# Nanobody substitutions against a DUF3848 protein

The target was the DUF3848 domain-containing protein from Roseburia inulinivorans.

Target sequence: MVELYEKIKDCCELELTRRDHQLVKNVKQLIPDIMEFTNMILEPSNFDCDTDMYDTLKAHHMGIIQDLMDGMDNQDEVLVMDSLYGGLLEFISLFLEESE

Starting nanobody, numbered sequentially along the chain: DVQLVESGGGSVQAGGSLRLSCAASGKTSSIYAMGWFRQAPGKEREGVAAGIPVLDYTYYADSVKGRFTVSLDNAENTVYLQMNSLKPEDTALYYCAAGTDFLLFRLDVSEVDYWGQGTQVTVSS

Predicted starting complex, target first:
């Protein structure tokens, strides 16, 4: 989980410094890891919280992935950046704070 | 309003190969995932492989990993299943499936919005 966080962060920060329009290409290399994380979120047995809390977490994550897909489909680098740097990194960080 | 048509089924000896194809027609702009399920006689329908074209992402059941390859042709709204190193246990009716969200990638029957009619694959020992 920490490894995924840092991979996403590095990918986004590379785009911010280079501005070479390679974000969509670079994000495709991360998709397997992103979808592995997504599969973990979509499995309710991985969570020890009430149904309303889980439904809220699941819905939020699904919205982030939908925005990512829309950004990738339309070559909308702003939406891709927002979904990853603002959305997915913040979402992952909720779980990192619980790990000593 | 989406129609899925499979082809490429048939009979082969164990160790052989087959390639299935499935073409989608109709309101295909609403499809976010496509994949393959199978049903052997007397068994429940089970997921085989699926893909999310916009992410270039594919997912496989453990029983077929390394032997089967799913690929997607967005321009033709077509999904393919290359089946190598076939075993008698792979004998089943193979169904094309499509989903209106990405959740089909989990190979859960409940996430399928559209089904094809199926194509038979028979693997003899």
């Amino acid at each position: 989980m920490v490894e995924l966080y840092e991979k996403i962060k590095d990918c986004c920060e590379l785009e911010l410094t280079r501005r070479d329009h390679q974000l969509v290409k670079n994000v495709k290399q991360l998709i397997p890891d992103i979808m592995e994380f997504t599969n973990m979120i979509l499995e309710p047995s991985n969570f020890d919280c009430d149904t309303d809390m889980y439904d809220t977490l699941k819905a939020h994550h699904m919205g982030i992935i939908q925005d990512l897909m829309d950004g990738m489909d339309n070559q909308d680098e702003v939406l891709v950046m927002d979904s990853l740097y603002g959305g997915l990194l913040e979402f992952i960080s909720l779980f990192l704070e619980e790990s000593e | 309003d989406v129609q899925l048509v499979e082809s490429g089924g048939g009979s082969v000896q164990a160790g052989g190969s087959l390639r299935l194809s499935c073409a989608a027609s109709g309101k295909t702009s609403s499809i976010y995932a496509m994949g393959w399920f199978r049903q052997a006689p007397g068994k429940e329908r089970e997921g085989v492989a699926a893909g999310i074209p916009v992410l270039d992402y594919t997912y496989y059941a453990d029983s077929v990993k390394g032997r089967f390859t799913v690929s997607l042709d967005n321009a033709e709204n077509t999904v393919y299943l290359q089946m190598n190193s076939l075993k008698p246990e792979d004998t089943a009716l193979y169904y094309c499936a499509a989903g209106t969200d990405f959740l089909l990638f989990r190979l859960d029957v409940s996430e399928v919005d559209y089904w094809g009619q199926g194509t038979q694959v028979t693997v003899s020992s």

All structures and outcomes below came from a prediction model, and real binding may differ.

1. The nanobody substitutions I52F and Y57V, both in CDR2, scored far below the starting design, which remained the baseline. Ile52 had rested on target Met35, and Tyr57 had covered target Ile31, Pro32 and Met35. The variant could not be placed reliably. Added bulk at 52 or loss of the ring at 57 may have spoiled the fit around the methionine.

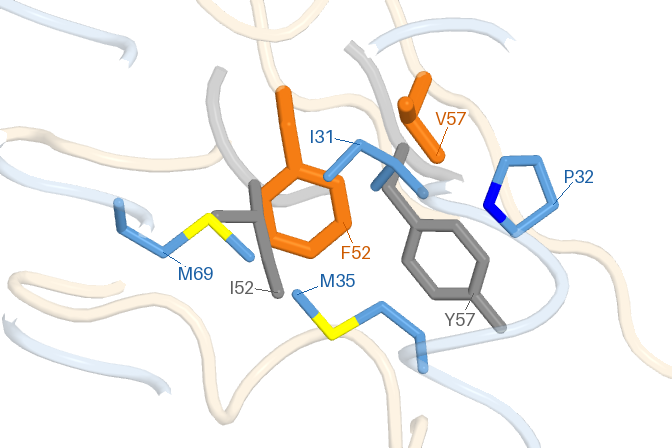
Y57V and I52F near target Ile31, Pro32, Met35 and Met69, with old side chains in gray, new ones in orange and target residues in blue. Here and below, any dashes link polar atoms that lie close in one sampled model; some don't hold up in repeat predictions, and the text doesn't count them.

2. L55I, F102S and R106S together fell far below the baseline, leaving the binding mode uncertain. Leu55 had touched target Ile31 and Met69. In CDR3, Phe102 had lain against target Met35, Thr38, Met62, Ile65 and Met69, while Arg106 had hydrogen-bonded to target Asn39 and paired with Glu43. Small, neutral serines could supply neither the nonpolar surface nor the charge.

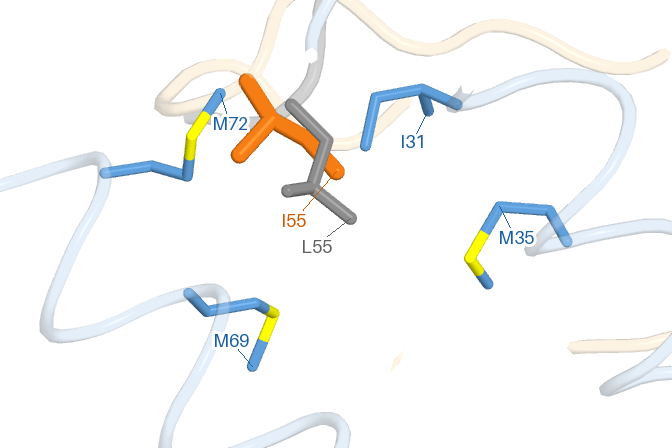
L55I, overlaid on the baseline pose, near target Ile31, Met35, Met69 and Met72.

3. With I52P and F102M, the design scored far below the baseline and had no dependable pose. Both original side chains had met target Met35. Methionine kept position 102 hydrophobic, whereas proline restricts the backbone and might have distorted CDR2, although neither was tested alone.

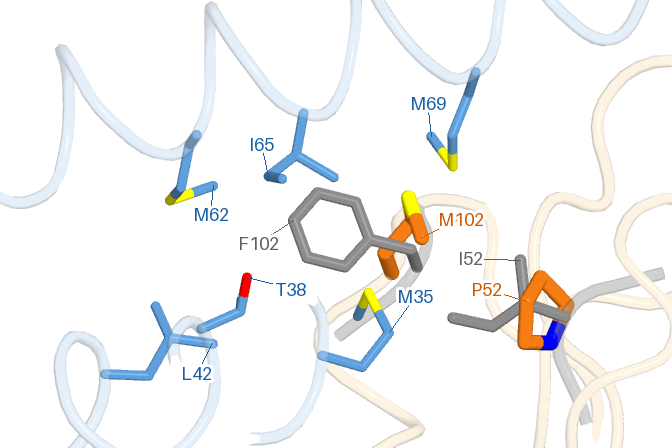
F102M and I52P, overlaid on the baseline pose, near target Met35, Met62, Ile65 and Met69.

4. Y57M with F102Y also scored far below the baseline, and its placement was unresolved. One substitution removed the ring lying over target Ile31 and Pro32. The other added a hydroxyl to a ring surrounded largely by target methionines, where it may have lacked a partner.

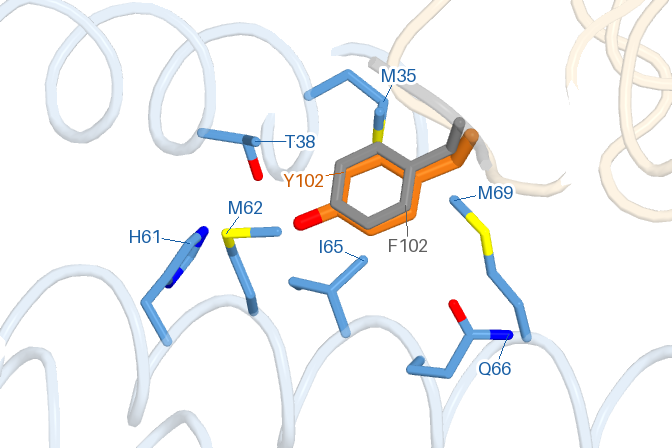
F102Y near target Met35, Thr38, Met62, Ile65 and Met69.

5. F102V and E111Y, both in CDR3, scored above the baseline and were carried forward. Val102 kept only target Met69 from the broad patch under the phenylalanine. Tyr111 grazed target Lys58, where glutamate had made no lasting contact. Elsewhere, nanobody Tyr57 left target Pro32 and gained a hydrogen bond to Asn39. The smaller valine may have let the loops settle differently, but the contacts did not clearly explain the gain.

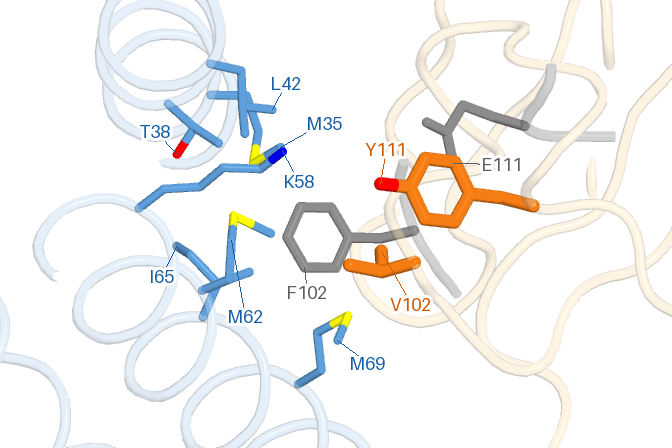
F102V and E111Y near target Met35, Lys58, Met62 and Met69.

6. The CDR3 pair D101S and F105Y came out far below the new baseline, without a credible pose. Phe105 had lain on target Met35 and Leu42, and tyrosine preserved its ring. Asp101 had no steady partner on the target but might have supported the loop's shape. Either substitution could have been responsible.

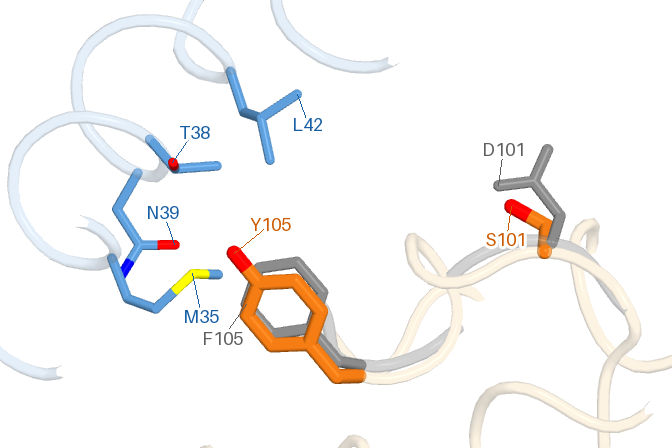
F105Y and D101S, overlaid on the baseline pose, with target Met35, Thr38, Asn39 and Leu42.

7. V54E and F105N scored far below the baseline, and the model could not settle on a complex. Val54 in CDR2 had sat against target Met69, Met72 and Asp73, so glutamate would have brought like charges together. Asparagine at 105 offered little nonpolar surface to target Met35 and Leu42.

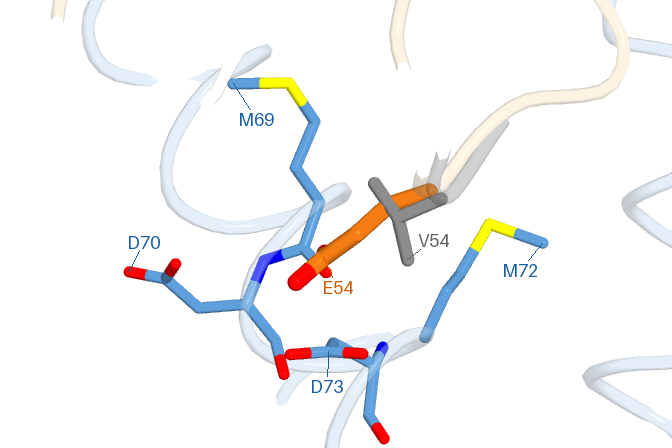
V54E, overlaid on the baseline pose, near target Met69, Asp70, Met72 and Asp73.

8. Combining L55F with Y57A put the design far below the baseline. Phe55 kept target Ile31 and Met69 and also reached Met35 and Met72. Ala57, however, lost the tyrosine's packing and its hydrogen bond to target Asn39, and nanobody Tyr32 in CDR1 lost its hydrogen bond and packing with target Gln66. Wider hydrophobic contact at 55 apparently did not make up for these losses.

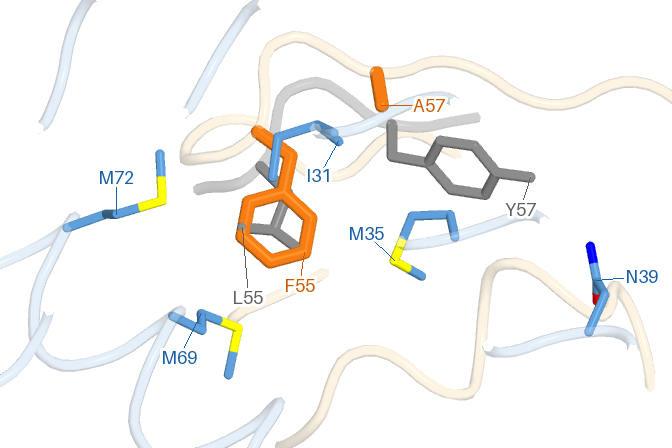
L55F and Y57A near target Ile31, Met35, Asn39, Met69 and Met72.

9. I52L, Y59L and L103F scored far below the baseline. Leu52 added target Met35 to the isoleucine's contact with Met69, and Phe103 added target Lys58 to the leucine's Leu42 and Met62. Leu59 lost a faint contact with target Asn39. Nanobody Val102 shifted from target Met69 to Gln66, Tyr32 lost its hydrogen bond to that glutamine, and Phe105 gained target Thr38 and Asn39. The extra contacts may have reflected a displaced fit.

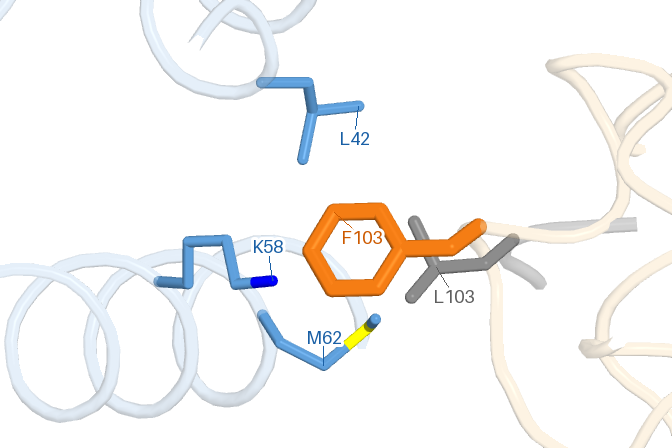
L103F near target Leu42, Lys58 and Met62.

10. V102L with F105Y scored above the baseline and replaced it. Leu102 extended beyond target Met69 to Met62, Ile65 and Gln66. Tyr105 kept target Met35 and Leu42 and added a hydrogen bond to Asn39, suiting a site where nonpolar side chains border an amide. Nanobody Tyr59 also settled on that asparagine, while Tyr32 let go of target Gln66. Since F105Y was accommodated here, D101S became the likelier problem in design 6, though position 102 also differed.

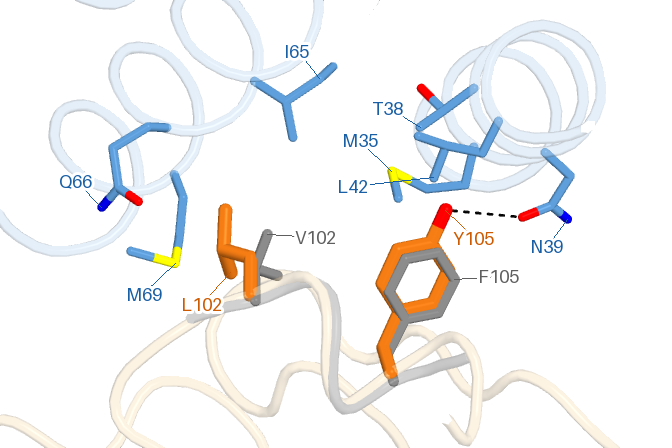
F105Y and V102L near target Met35, Asn39, Leu42, Ile65, Gln66 and Met69.

11. A design carrying I52Y, V54I and Y105K landed far below the baseline and could not be positioned with confidence. Ile52 and Val54 had both touched target Met69, and larger side chains may have crowded it. Lysine removed the ring that had lain on target Met35 and Leu42, along with the hydroxyl that engaged Asn39.

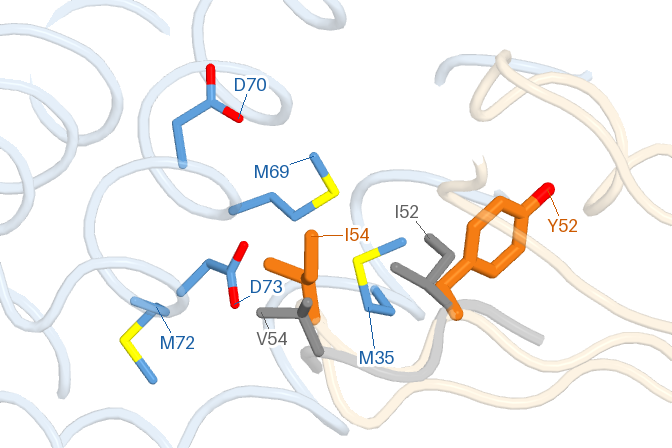
V54I and I52Y, overlaid on the baseline pose, near target Met35, Met69, Met72 and Asp73.

12. Y32F, L55R and Y57P scored far below the baseline, with no trustworthy arrangement of the chains. Phenylalanine preserved the ring that had met target Met69. More drastically, arginine brought charge to Leu55's nonpolar site at target Ile31 and Met69, and proline could not reproduce Tyr57's hydrogen bond to target Asn39.

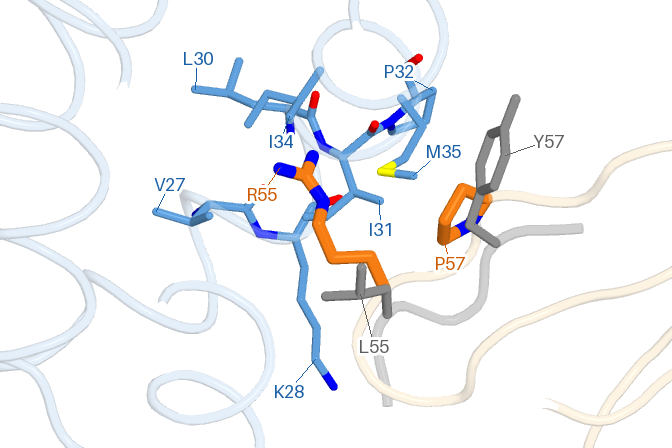
L55R and Y57P, overlaid on the baseline pose, near target Ile31, Pro32, Ile34 and Met35.

13. Introducing Y32K, L103D and R106G gave a design far below the baseline, its pose undetermined. Tyr32 had rested on target Met69. Aspartate put a charge where Leu103 had met target Leu42 and Met62, and glycine removed Arg106's links to target Asn39 and Glu43. These CDR3 losses could have masked any effect of the lysine.

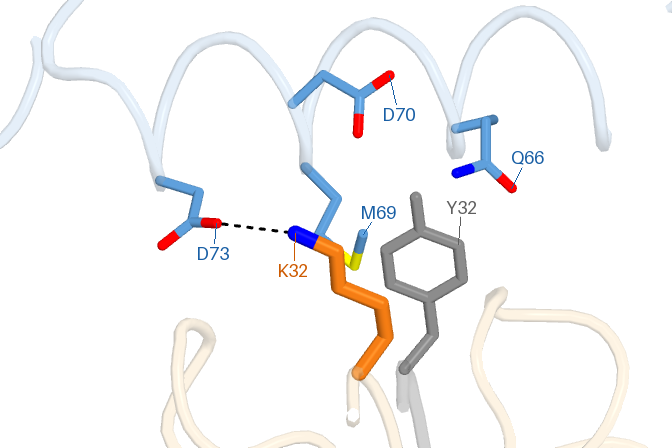
Y32K near target Gln66, Met69, Asp70 and Asp73.

14. L102I and L103M scored below the baseline, by a smaller margin than the earlier declines. Ile102 retained target Met62, Ile65 and Met69 but lost Gln66, and Met103 kept target Leu42 and Met62. With contacts so similar, altered branching or methionine's flexibility may have made the fit less snug.

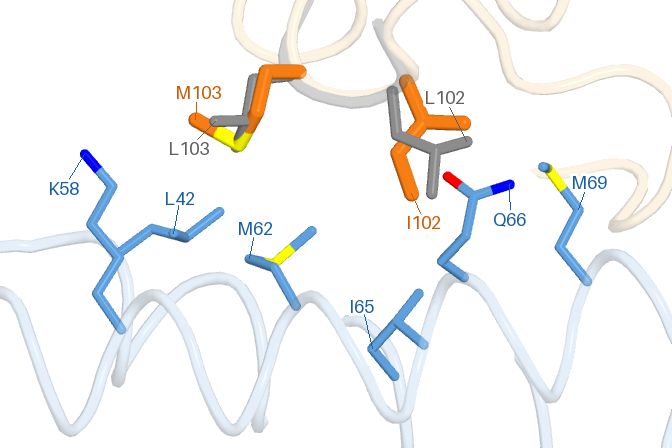
L102I and L103M near target Leu42, Met62, Ile65, Gln66 and Met69.

15. L55Y, Y57M and L102K dropped the design far below the baseline, and no convincing complex emerged. Polar groups replaced the leucines that had flanked target Met69, including a charge at 102 beside target Met62 and Ile65. Methionine also lacked the hydroxyl with which Tyr57 had reached target Asn39.

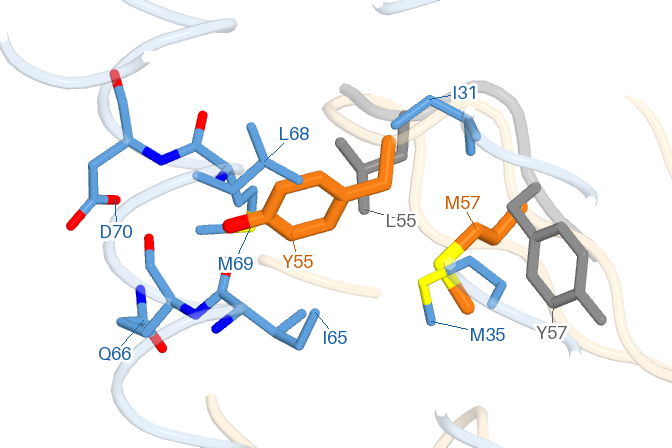
L55Y and Y57M, overlaid on the baseline pose, near target Ile31, Met35 and Met69.

16. Y32K, L102V and S110A scored above the baseline and were all retained. Lys32 still lay against target Met69, as the tyrosine had, and formed a salt bridge with neighboring Asp70. Val102 again touched only target Met69, and neither serine nor alanine at 110 in CDR3 made steady contact. The charge pair was a plausible but unisolated source of the gain, and it suggested that design 13 had suffered from its other substitutions.

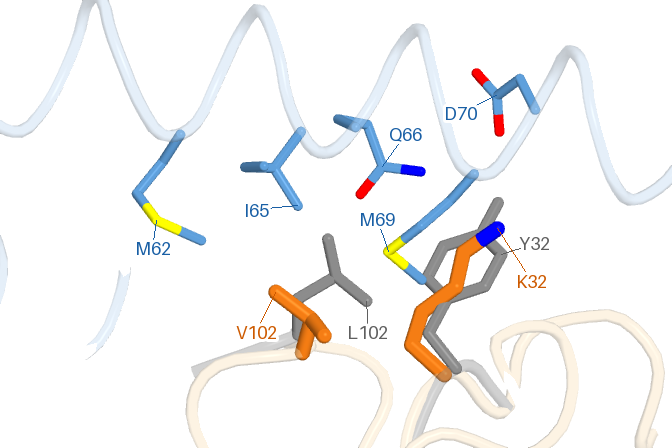
L102V and Y32K near target Met62, Ile65, Gln66, Met69 and Asp70.

17. With Y105L and R106T, the design fell far below the baseline and its orientation became uncertain. Tyr105 and Arg106 had each touched target Leu42 and hydrogen-bonded to Asn39. Leucine has no side-chain donor, and short, neutral threonine could not replace the salt bridge to target Glu43.

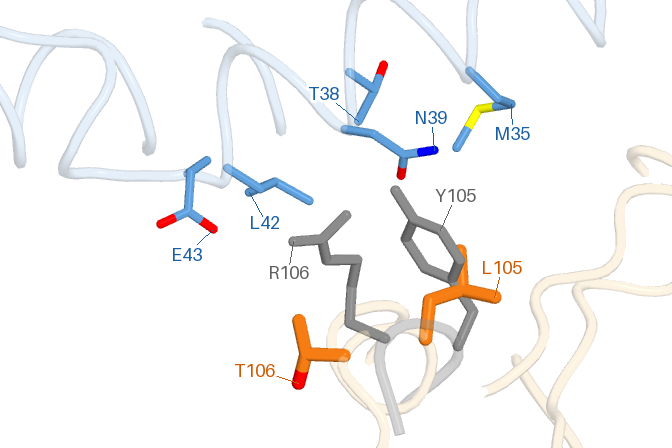
Y105L and R106T, overlaid on the baseline pose, near target Met35, Asn39, Leu42 and Glu43.

18. Y59I with Y111D scored far below the baseline. Tyr59 had rested on target Asn39 and Tyr111 had brushed target Lys58, and neither replacement kept a steady contact. Aspartate formed no salt bridge with the lysine. The decline was larger than these modest contacts readily explained.

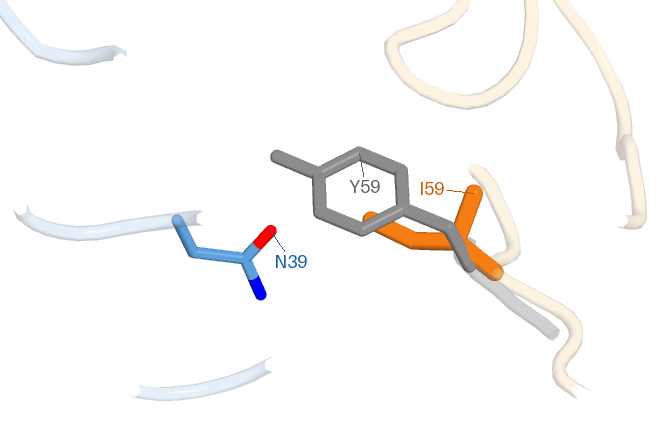
Y59I near target Asn39.

Design 16 was the best overall and scored far above the start, with a confidently predicted interface. It carried Y32K, F102V, F105Y, S110A and E111Y.

Final sequence: DVQLVESGGGSVQAGGSLRLSCAASGKTSSIKAMGWFRQAPGKEREGVAAGIPVLDYTYYADSVKGRFTVSLDNAENTVYLQMNSLKPEDTALYYCAAGTDVLLYRLDVAYVDYWGQGTQVTVSS

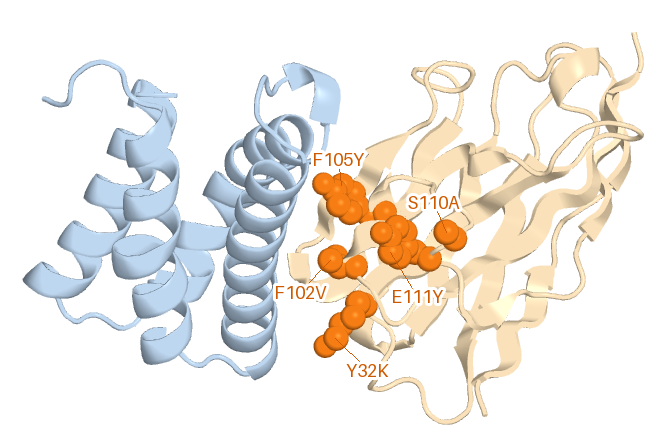
The final complex, with the target in pale blue, the nanobody in pale orange and side chains that differ from the start as orange spheres.

The predictions favored nonpolar side chains over the target's methionine-rich helical face. Nanobody Ile52, Val54, Leu55 and Val102 gathered around target Met69, while Leu103 covered target Leu42 and Met62. Valine or leucine at 102 appeared in every improved design, so the broad contact of the original phenylalanine was not required.

Around this patch, the predictions favored side chains that could both pack and make a polar link. Nanobody Tyr57 and Tyr105 lay on target Met35 and hydrogen-bonded to Asn39, on which nanobody Tyr59 also rested. Arg106 engaged the same asparagine and paired with target Glu43, and Lys32 paired with target Asp70.

Designs fared poorly when they put charge on the nonpolar patch, added bulk at 52 or 55, introduced proline into CDR2, or gave up Tyr57, Tyr59, Arg106 or the ring at 105. Because substitutions always came in groups, these are patterns to avoid in combination, and the cost of each alone remained uncertain.